The site on YhbY, a bacterial RNA-binding protein involved in ribosome assembly, posed a problem of mixed chemistry. In this Lactobacillaceae protein, a loop and short strand offered nonpolar side chains and exposed backbone, while the neighboring helix set leucine and alanine between an acidic residue and two basic ones. A binder, here a 120-residue nanobody, had to cover the greasy surface while accommodating the polar groups around it. All structures and effects on binding described here were computed with a structure prediction model, and none was measured.

Target sequence: MQLTGKQKRYLRSQANTLSPIFSVGKNGLTQNWVDEIVLALAKRELVKISLQQSADETAKEVADFIEAHSDITVAQTIGRTVVLYLPAKEDKYKKISLDLAKI

Starting nanobody: ELQLVESGGGLVQAGGSLTVSCAASGDISRILMMGWSRQAPGKERELVAEIWNQGNTEYADTVKGRFTISRDNAKNTLYLQMNSLKPEDTAMYYCAAFVVLRSGSAEDHWGQGTQVTVSG

Predicted complex (target, then binder):
């Protein structure tokens, strides 16, 4: 999914106060892990990932893996965090995606 | 066959404290998030607090600093510690879980609720 610079800035502003709900540790990256993130995004639309100190991957490598294995958009990589966006399909969960449509 | 059973509700005076619990049983390995929502008479159900599998928590602004969500993984029990209670906290409190189905999709699963009444 292609986002404008304004839309990316909006997502970063919304993510600023988010706590990570997923982490990358010594178990690495798998399709099953990405699939669980997709399910979380179906409810939240915007989530934050953290890399634990035990993780071998960089934030860029995590972001690249996620984009290669899903329709998730990476909105930001900064330090050991990755911000992920995926618009919800069900109306009751659409919040961030409605805001983005106005920008 | 996930089952969510709330307990611990009751009547409490304003300024008091109360802990509500939610015991989860059945296929608990399929839960991504557990949380509490509440519904007062004549109002819409609102999110109170959520806890995700790795321990991360989120709270509604109206309860921050007063309520604490926690999970005992050994007992598969979700807790909500409610301090400095106000009459406005009076509501039916529902335990919720965001559950991965066998189809691979996920949906919210709800308990029957426990009533909390704050007199004042």
């Amino acid at each position: 999914m292609q986002l404008t610079g304004k839309q990316k800035r909006y997502l970063r502003s919304q993510a600023n106060t988010l706590s990570p709900i997923f982490s990358v540790g010594k178990n690495g990256l798998t399709q099953n892990w990405v699939d669980e993130i997709v399910l979380a995004l179906a409810k939240r639309e915007l989530v934050k990932i953290s890399l634990q100190q035990s993780a071998d991957e960089t934030a860029k490598e995590v972001a690249d893996f996620i984009e290669a294995h899903s329709d998730i958009t990476v909105a930001q990589t900064i330090g050991r965090t990755v911000v992920l966006y995926l618009p919800a399909k069900e109306d009751k969960y659409k919040k961030i995606s409605l805001d983005l449509a106005k920008i | 066959e996930l089952q969510l059973v709330e307990s611990g509700g009751g009547l409490v005076q304003a300024g008091g404290s109360l802990t509500v619990s939610c015991a989860a049983s059945g296929d608990i390995s399929r839960i991504l998030m557990m949380g509490w929502s509440r519904q007062a008479p004549g109002k819409e159900r609102e999110l109170v607090a959520e806890i995700w599998n790795q321990g991360n928590t989120e709270y509604a602004d109206t309860v921050k600093g007063r309520f604490t969500i926690s999970r005992d993984n050994a007992k598969n029990t979700l807790y909500l510690q409610m301090n400095s209670l106000k009459p406005e906290d009076t509501a039916m409190y529902y335990c919720a879980a965001f559950v991965v189905l066998r189809s691979g999709s996920a949906e919210d699963h709800w308990g029957q609720g426990t009533q909390v009444t704050v007199s004042g």

Residues are numbered sequentially along each chain, with no antibody scheme applied. At the start, the nanobody's CDR2 lay along target Pro20 to Ser23, and its Glu50 and Glu58 formed salt bridges with target Arg44. In CDR1, Leu32 and Met33 rested on the helix. From CDR3, Phe98 and Val100 met target Lys43 and Leu39 respectively, while Asp108 paired with target Lys43 and hydrogen-bonded to target Tyr93. Each variant was made from, and compared with, the best design so far, called the incumbent.

Relative to the starting design, Asn56→Phe in CDR2 was predicted to bind about the same. The asparagine had hydrogen-bonded to the backbone of target Pro20 and lain against Pro20 and Ile21. Phenylalanine gave up that bond but spread farther, onto target Phe22 and Ser23. The broader packing may have offset the polar loss, and the incumbent stayed.

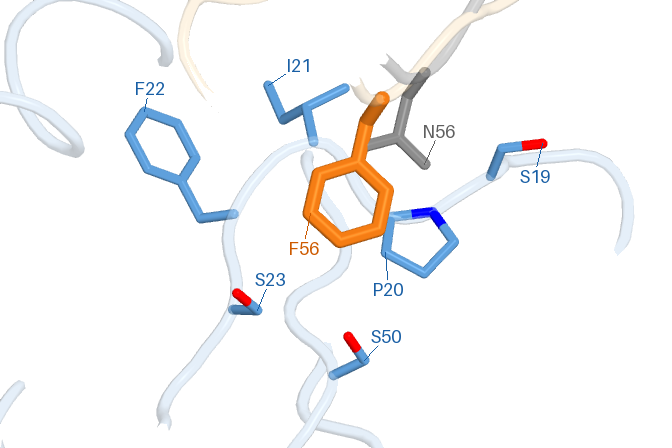
Asn56→Phe beside target Pro20, Ile21, Phe22 and Ser23, with the old side chain gray, the new one orange and target residues blue. The close-ups each come from a single predicted structure, whose polar contacts are dashed; the text goes by what most predictions agree on, which may be fewer bonds.

With Trp52→Asp, also in CDR2, predicted binding deteriorated sharply. The indole had covered target Ile21 and Ala40, spanning loop and helix, whereas the variant could not be placed reliably on the target. A small, charged side chain was presumably a poor match for that nonpolar surface. Tryptophan was kept.

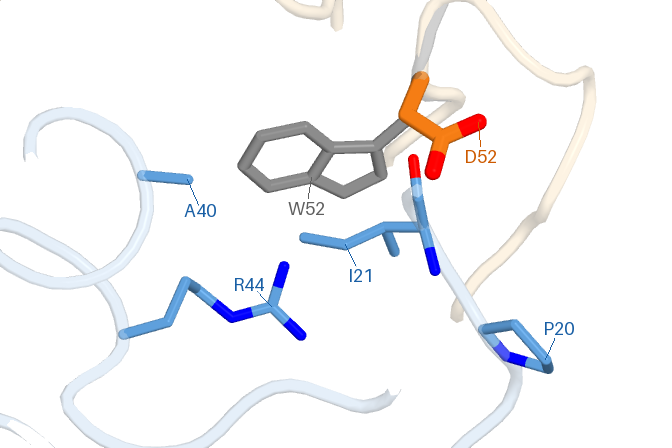
Trp52→Asp laid onto the earlier design's pose, with target Pro20, Ile21, Ala40 and Arg44.

The computed effect of Gly104→Pro in CDR3 was strongly unfavorable. Glycine had only grazed target Leu39, so lost contact hardly explained why no dependable complex emerged. Proline restricts the backbone and removes an amide hydrogen, either of which might have disturbed the loop's shape. The mutation was dropped.

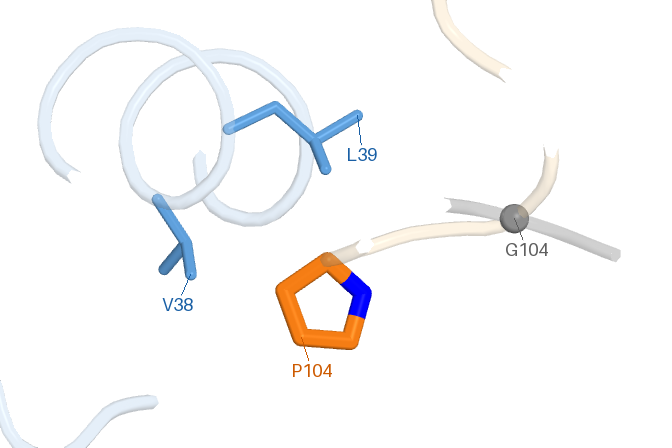
Gly104→Pro superimposed on the earlier pose, near target Val38 and Leu39.

The CDR3 variant Phe98→Tyr performed better than the incumbent in the model. Phenylalanine had leaned on target Lys43. Tyrosine preserved that contact, added packing against target Leu39 and hydrogen-bonded to the Leu39 backbone. The hydroxyl apparently supplied a polar anchor at no cost to the ring's packing, and this variant became the incumbent.

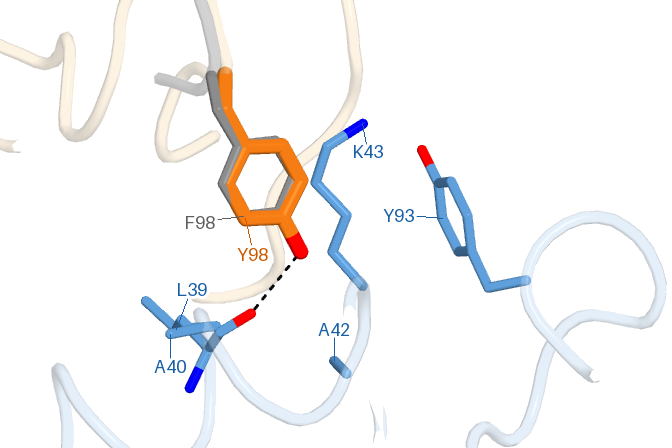
Phe98→Tyr among target Leu39, Ala42, Lys43 and Tyr93.

Asn53→Arg in CDR2 was classed as enhancing predicted affinity. Asparagine had found no consistent partner, but the longer, positively charged arginine formed a salt bridge with target Glu36. Binder Glu58 also gained contact with target Ile21. The new charge pair was the likeliest source of the improvement, and Arg53 was carried forward alongside Tyr98.

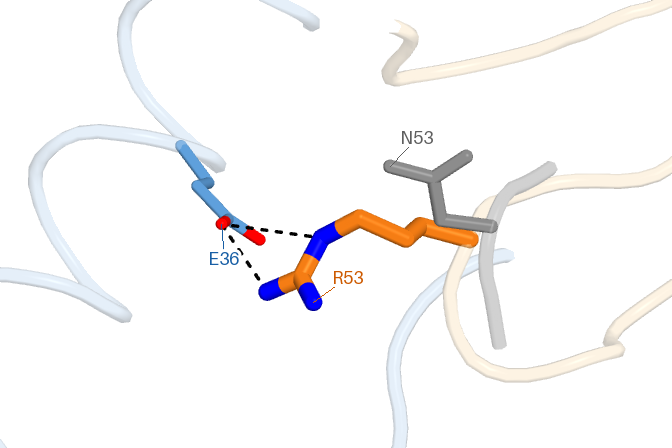
Asn53→Arg and target Glu36.

Compared with this incumbent, Asn56→Asp was expected to bind worse. The asparagine now hydrogen-bonded to both target Ser23 and the Pro20 backbone. Aspartate made neither bond, instead touching target Ser19 and Ile21 and pairing with Arg44. Elsewhere, binder Ala106 reached target Leu39, and binder Glu58 left Ile21. A carboxylate cannot donate hydrogen bonds as an amide does, and the new salt bridge seemingly did not compensate. Asn56 remained.

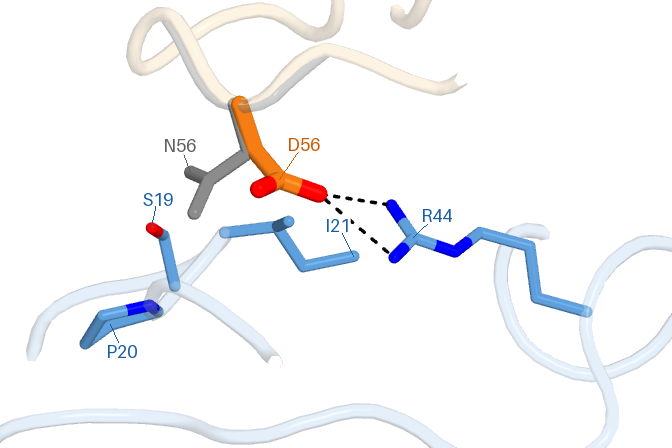
Asn56→Asp with the old binder laid onto the new pose, showing target Ser19, Pro20, Ile21 and Arg44.

With Gly104→Asp, modelled binding held steady. Like glycine, aspartate merely brushed target Leu39. The position evidently had room for a side chain, which suggested that proline's trouble had come from its particular backbone constraints. The incumbent was unchanged.

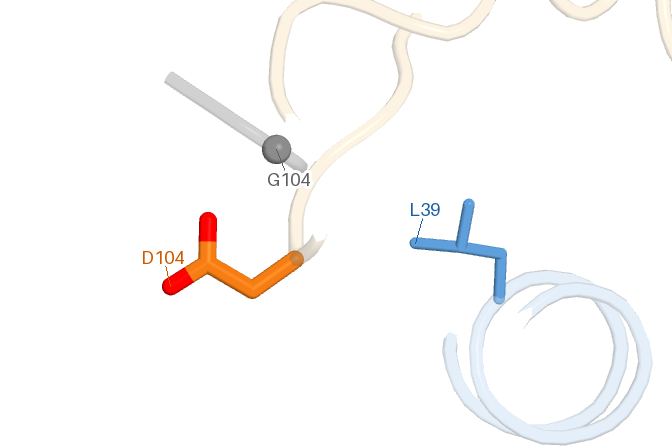
Gly104→Asp next to target Leu39.

The combination of Leu32→Ile in CDR1 with Gln54→Arg and Glu58→Gly in CDR2 was highly unfavorable for predicted binding. Leu32 had sat against target Glu36 and Leu39, Gln54 had hydrogen-bonded to the backbone of target Ser23, and Glu58 had engaged target Ile21 and Arg44. The variant had no credible binding geometry and was discarded. Branching, charge and flexibility had all changed together, so no single mutation could be blamed.

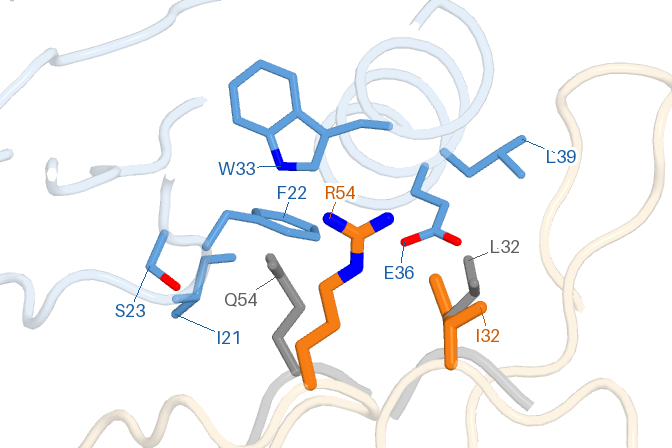
Gln54→Arg and Leu32→Ile with target Phe22, Ser23, Trp33, Glu36 and Leu39.

The variant carrying Met33→Glu, Trp52→Phe and Gln54→Asp performed far worse than the incumbent in the prediction. Binder Met33 had only skimmed target Lys43, but Trp52 had covered target Ile21 and Ala40, and Gln54 had held the target's Ser23 backbone. The model could not settle on a complex. The smaller ring or either new carboxylate could have contributed, and none of the three was retained.

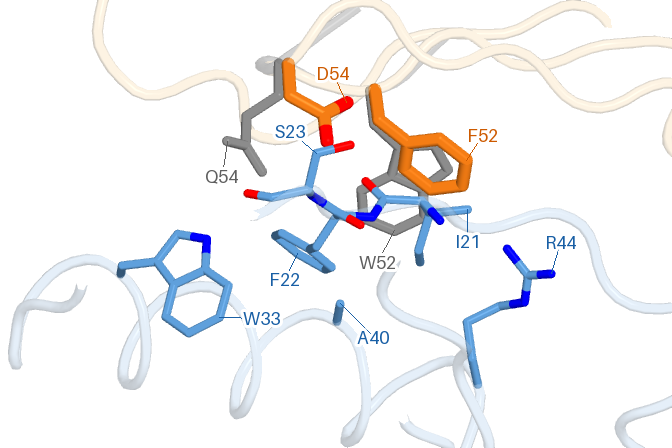
Trp52→Phe and Gln54→Asp laid onto the earlier pose, with target Ile21, Ser23, Trp33 and Ala40.

Tyr98→Trp came out as neutral for computed affinity. Tryptophan kept the hydrogen bond to the backbone of target Leu39 and the contact with Lys43, and extended to target Ala42 and Tyr93. Binder Gln54 picked up target Phe22, while binder Glu58 lost Ile21. Either aromatic hydrogen-bond donor seemed to serve, with no net benefit from the extra bulk, so tyrosine stayed.

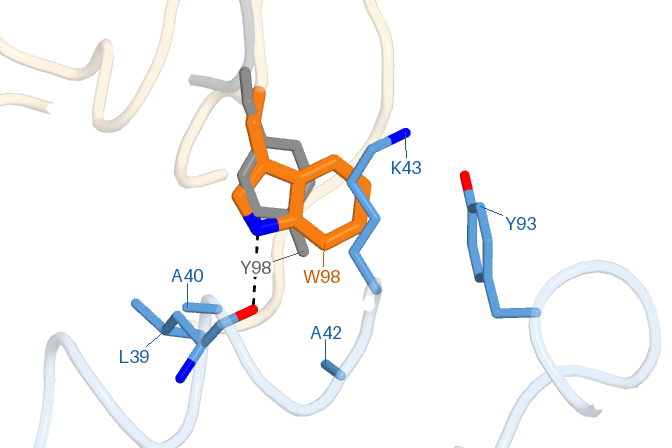
Tyr98→Trp among target Leu39, Ala42, Lys43 and Tyr93.

Relative to the incumbent, Tyr98→Val was predicted to bind far worse. Where tyrosine had engaged target Lys43 and the Leu39 backbone, valine left no trustworthy interface to inspect. Its short, branched side chain has no hydrogen-bond donor and probably could not fill the ring's place. It was not adopted.

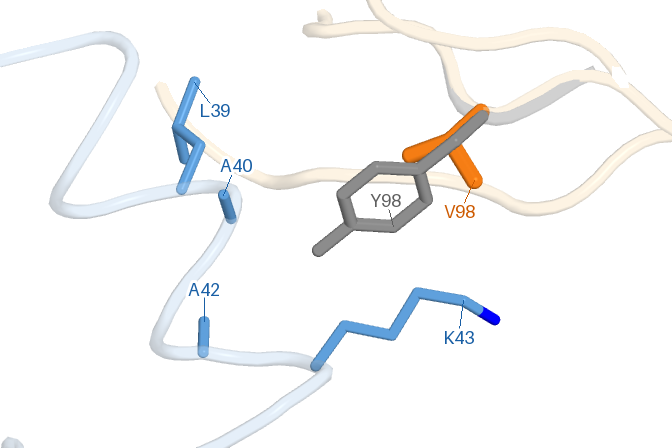
Tyr98→Val superimposed on the earlier pose, with target Leu39, Ala40, Ala42 and Lys43.

When Met33→Leu, Trp52→Phe and Gln54→Asn were made together, predicted binding deteriorated severely. Each was chemically conservative, yet the nanobody no longer docked convincingly. The smaller ring may have covered target Ile21 and Ala40 less well, the shorter amide may have missed the target's Ser23 backbone, and a role for the leucine could not be excluded. Both variants containing Phe52 had fared badly, but both also altered binder positions 33 and 54. The incumbent stood.

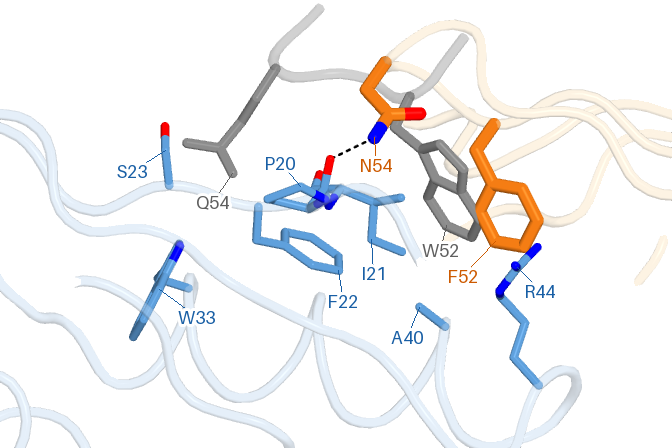
Trp52→Phe and Gln54→Asn with target Ile21, Phe22, Ser23, Trp33 and Ala40.

The joint effect of Met34→Ile in CDR1, Thr57→Leu in CDR2 and Val100→Ile in CDR3 was favorable for modelled binding. Position 34 had no persistent target contact before or after. Thr57 had lightly touched target Ser19, and leucine did the same at Ser19 and Pro20. Ile100 rested on target Leu39 as valine had, with one more carbon. New packing also appeared between binder Trp52 and target Phe22, binder Arg53 and target Glu36, and binder Ala106 and target Leu39. This suggested a snugger overall fit, although the credit could not be divided. All three mutations entered the incumbent.

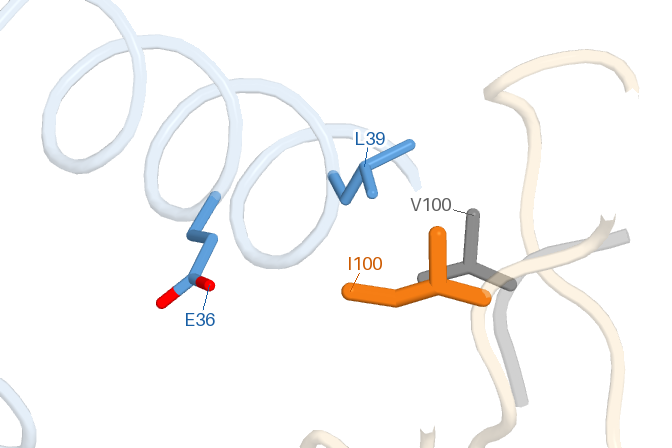
Val100→Ile beside target Glu36 and Leu39.

The Trp52→Ser variant performed much worse in the model. Tryptophan had contacted target Ile21, Phe22 and Ala40, whereas serine retained only Ile21, adding a hydrogen bond to its backbone. Binder Met33 gained contact with target Ala40, but Arg53 lost its packing against target Glu36, and Asn56 lost its bond to target Pro20. One new hydrogen bond apparently could not replace the indole's broad surface, and Trp52 was retained.

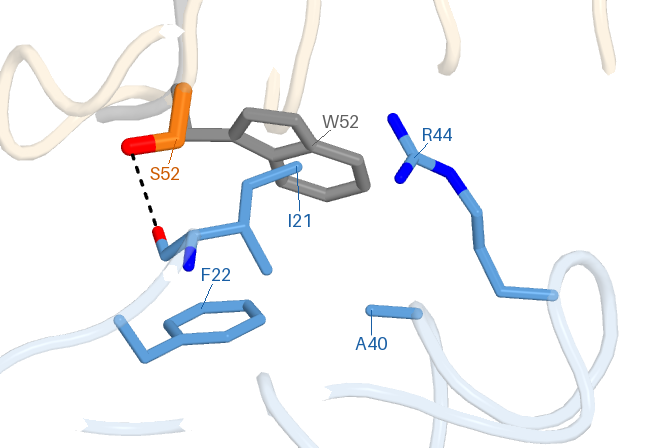
Trp52→Ser with target Ile21, Phe22, Ala40 and Arg44.

The triple mutant Trp52→Met, Tyr98→Asp and Ala106→Val was classed as greatly reducing predicted affinity. It removed the indole from target Ile21, Phe22 and Ala40, took the phenol from target Leu39 and Lys43, and enlarged a CDR3 residue already touching Leu39. No reliable pose resulted, and the variant was set aside. Losing both aromatics was a plausible cause, given the single mutations at those positions, but the effect of Val106 remained unknown.

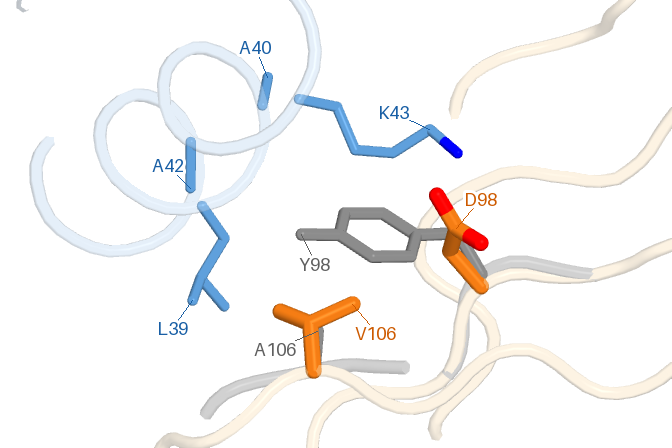
Tyr98→Asp and Ala106→Val laid onto the earlier pose, with target Leu39, Ala40, Ala42 and Lys43.

Compared with the incumbent, Asn56→Met was expected to bind far worse. Methionine still lay against target Pro20 and Ile21, but lacked asparagine's contact with Phe22 and its hydrogen bonds to Ser23 and the Pro20 backbone. New contacts from binder Met33 to target Lys43 and from Trp52 to target Arg44 did not rescue it. Phenylalanine, in an earlier background, had perhaps coped without hydrogen bonds because it covered more of the strand. Asparagine was kept.

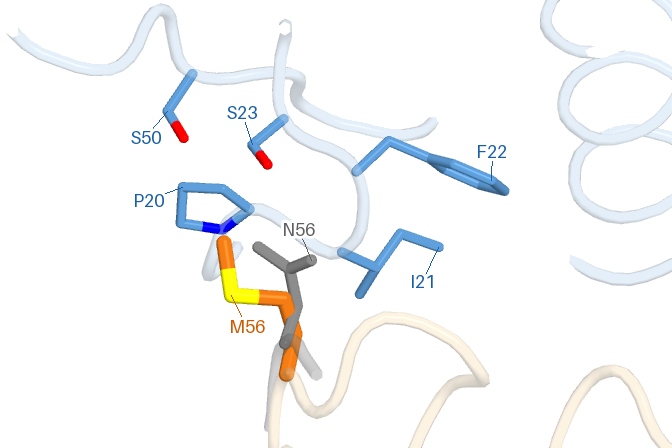
Asn56→Met beside target Pro20, Ile21, Phe22 and Ser23.

With Glu58→Val in CDR2, predicted binding improved over the incumbent. Glutamate had formed a salt bridge with target Arg44, whereas valine made only glancing contact with target Ser19 and Ile21, so the contacts did not explain the gain. Possibly, with binder Glu50 already paired to Arg44, a second carboxylate cost more in desolvation or repulsion than it returned. Val58 was carried forward.

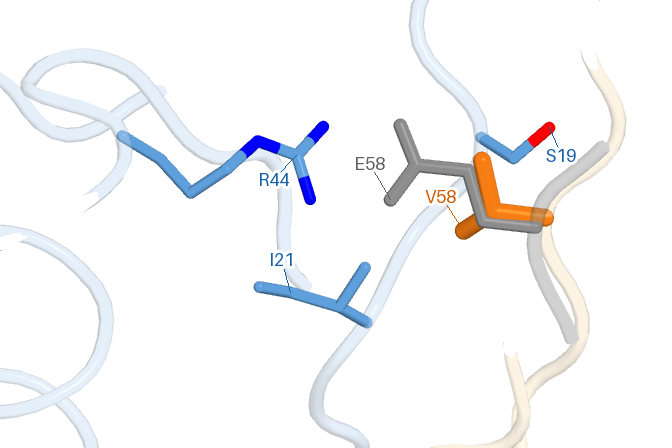
Glu58→Val near target Ser19, Ile21 and Arg44.

That variant was the best overall. It combined Met34→Ile, Asn53→Arg, Thr57→Leu, Glu58→Val, Phe98→Tyr and Val100→Ile, and was predicted to bind far better than the start, with a confidently modelled interface.

Final nanobody: ELQLVESGGGLVQAGGSLTVSCAASGDISRILMIGWSRQAPGKERELVAEIWRQGNLVYADTVKGRFTISRDNAKNTLYLQMNSLKPEDTAMYYCAAYVILRSGSAEDHWGQGTQVTVSG

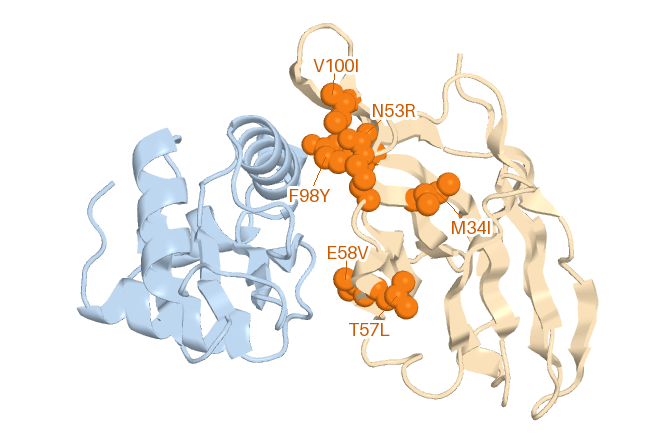
The whole final complex, with the target pale blue, the binder pale orange and the side chains that differ from the start as orange spheres.

Against this target, the predictions favored two aromatic anchors on the binder. One was Trp52, over target Ile21, Phe22 and Ala40. The other was a ring at position 98, tyrosine or tryptophan, that could lie on target Lys43 and donate a hydrogen bond to the Leu39 backbone. Around them, the predictions favored Arg53 opposite target Glu36, Asn56 along target Pro20 to Ser23, and valine over glutamate at 58. Ile34, Leu57 and Ile100 were supported only as a set. The final interface also kept binder Leu32 against target Glu36, Gln54 on the target's Ser23 backbone, and salt bridges from Glu50 and Asp108 to target Arg44 and Lys43, though none of these was varied alone. The changes to avoid, by the same predictions, were small side chains at 52 or 98, aspartate or methionine at 56, proline at 104, and simultaneous replacement of binder residues 33, 52 and 54, even with close chemical relatives.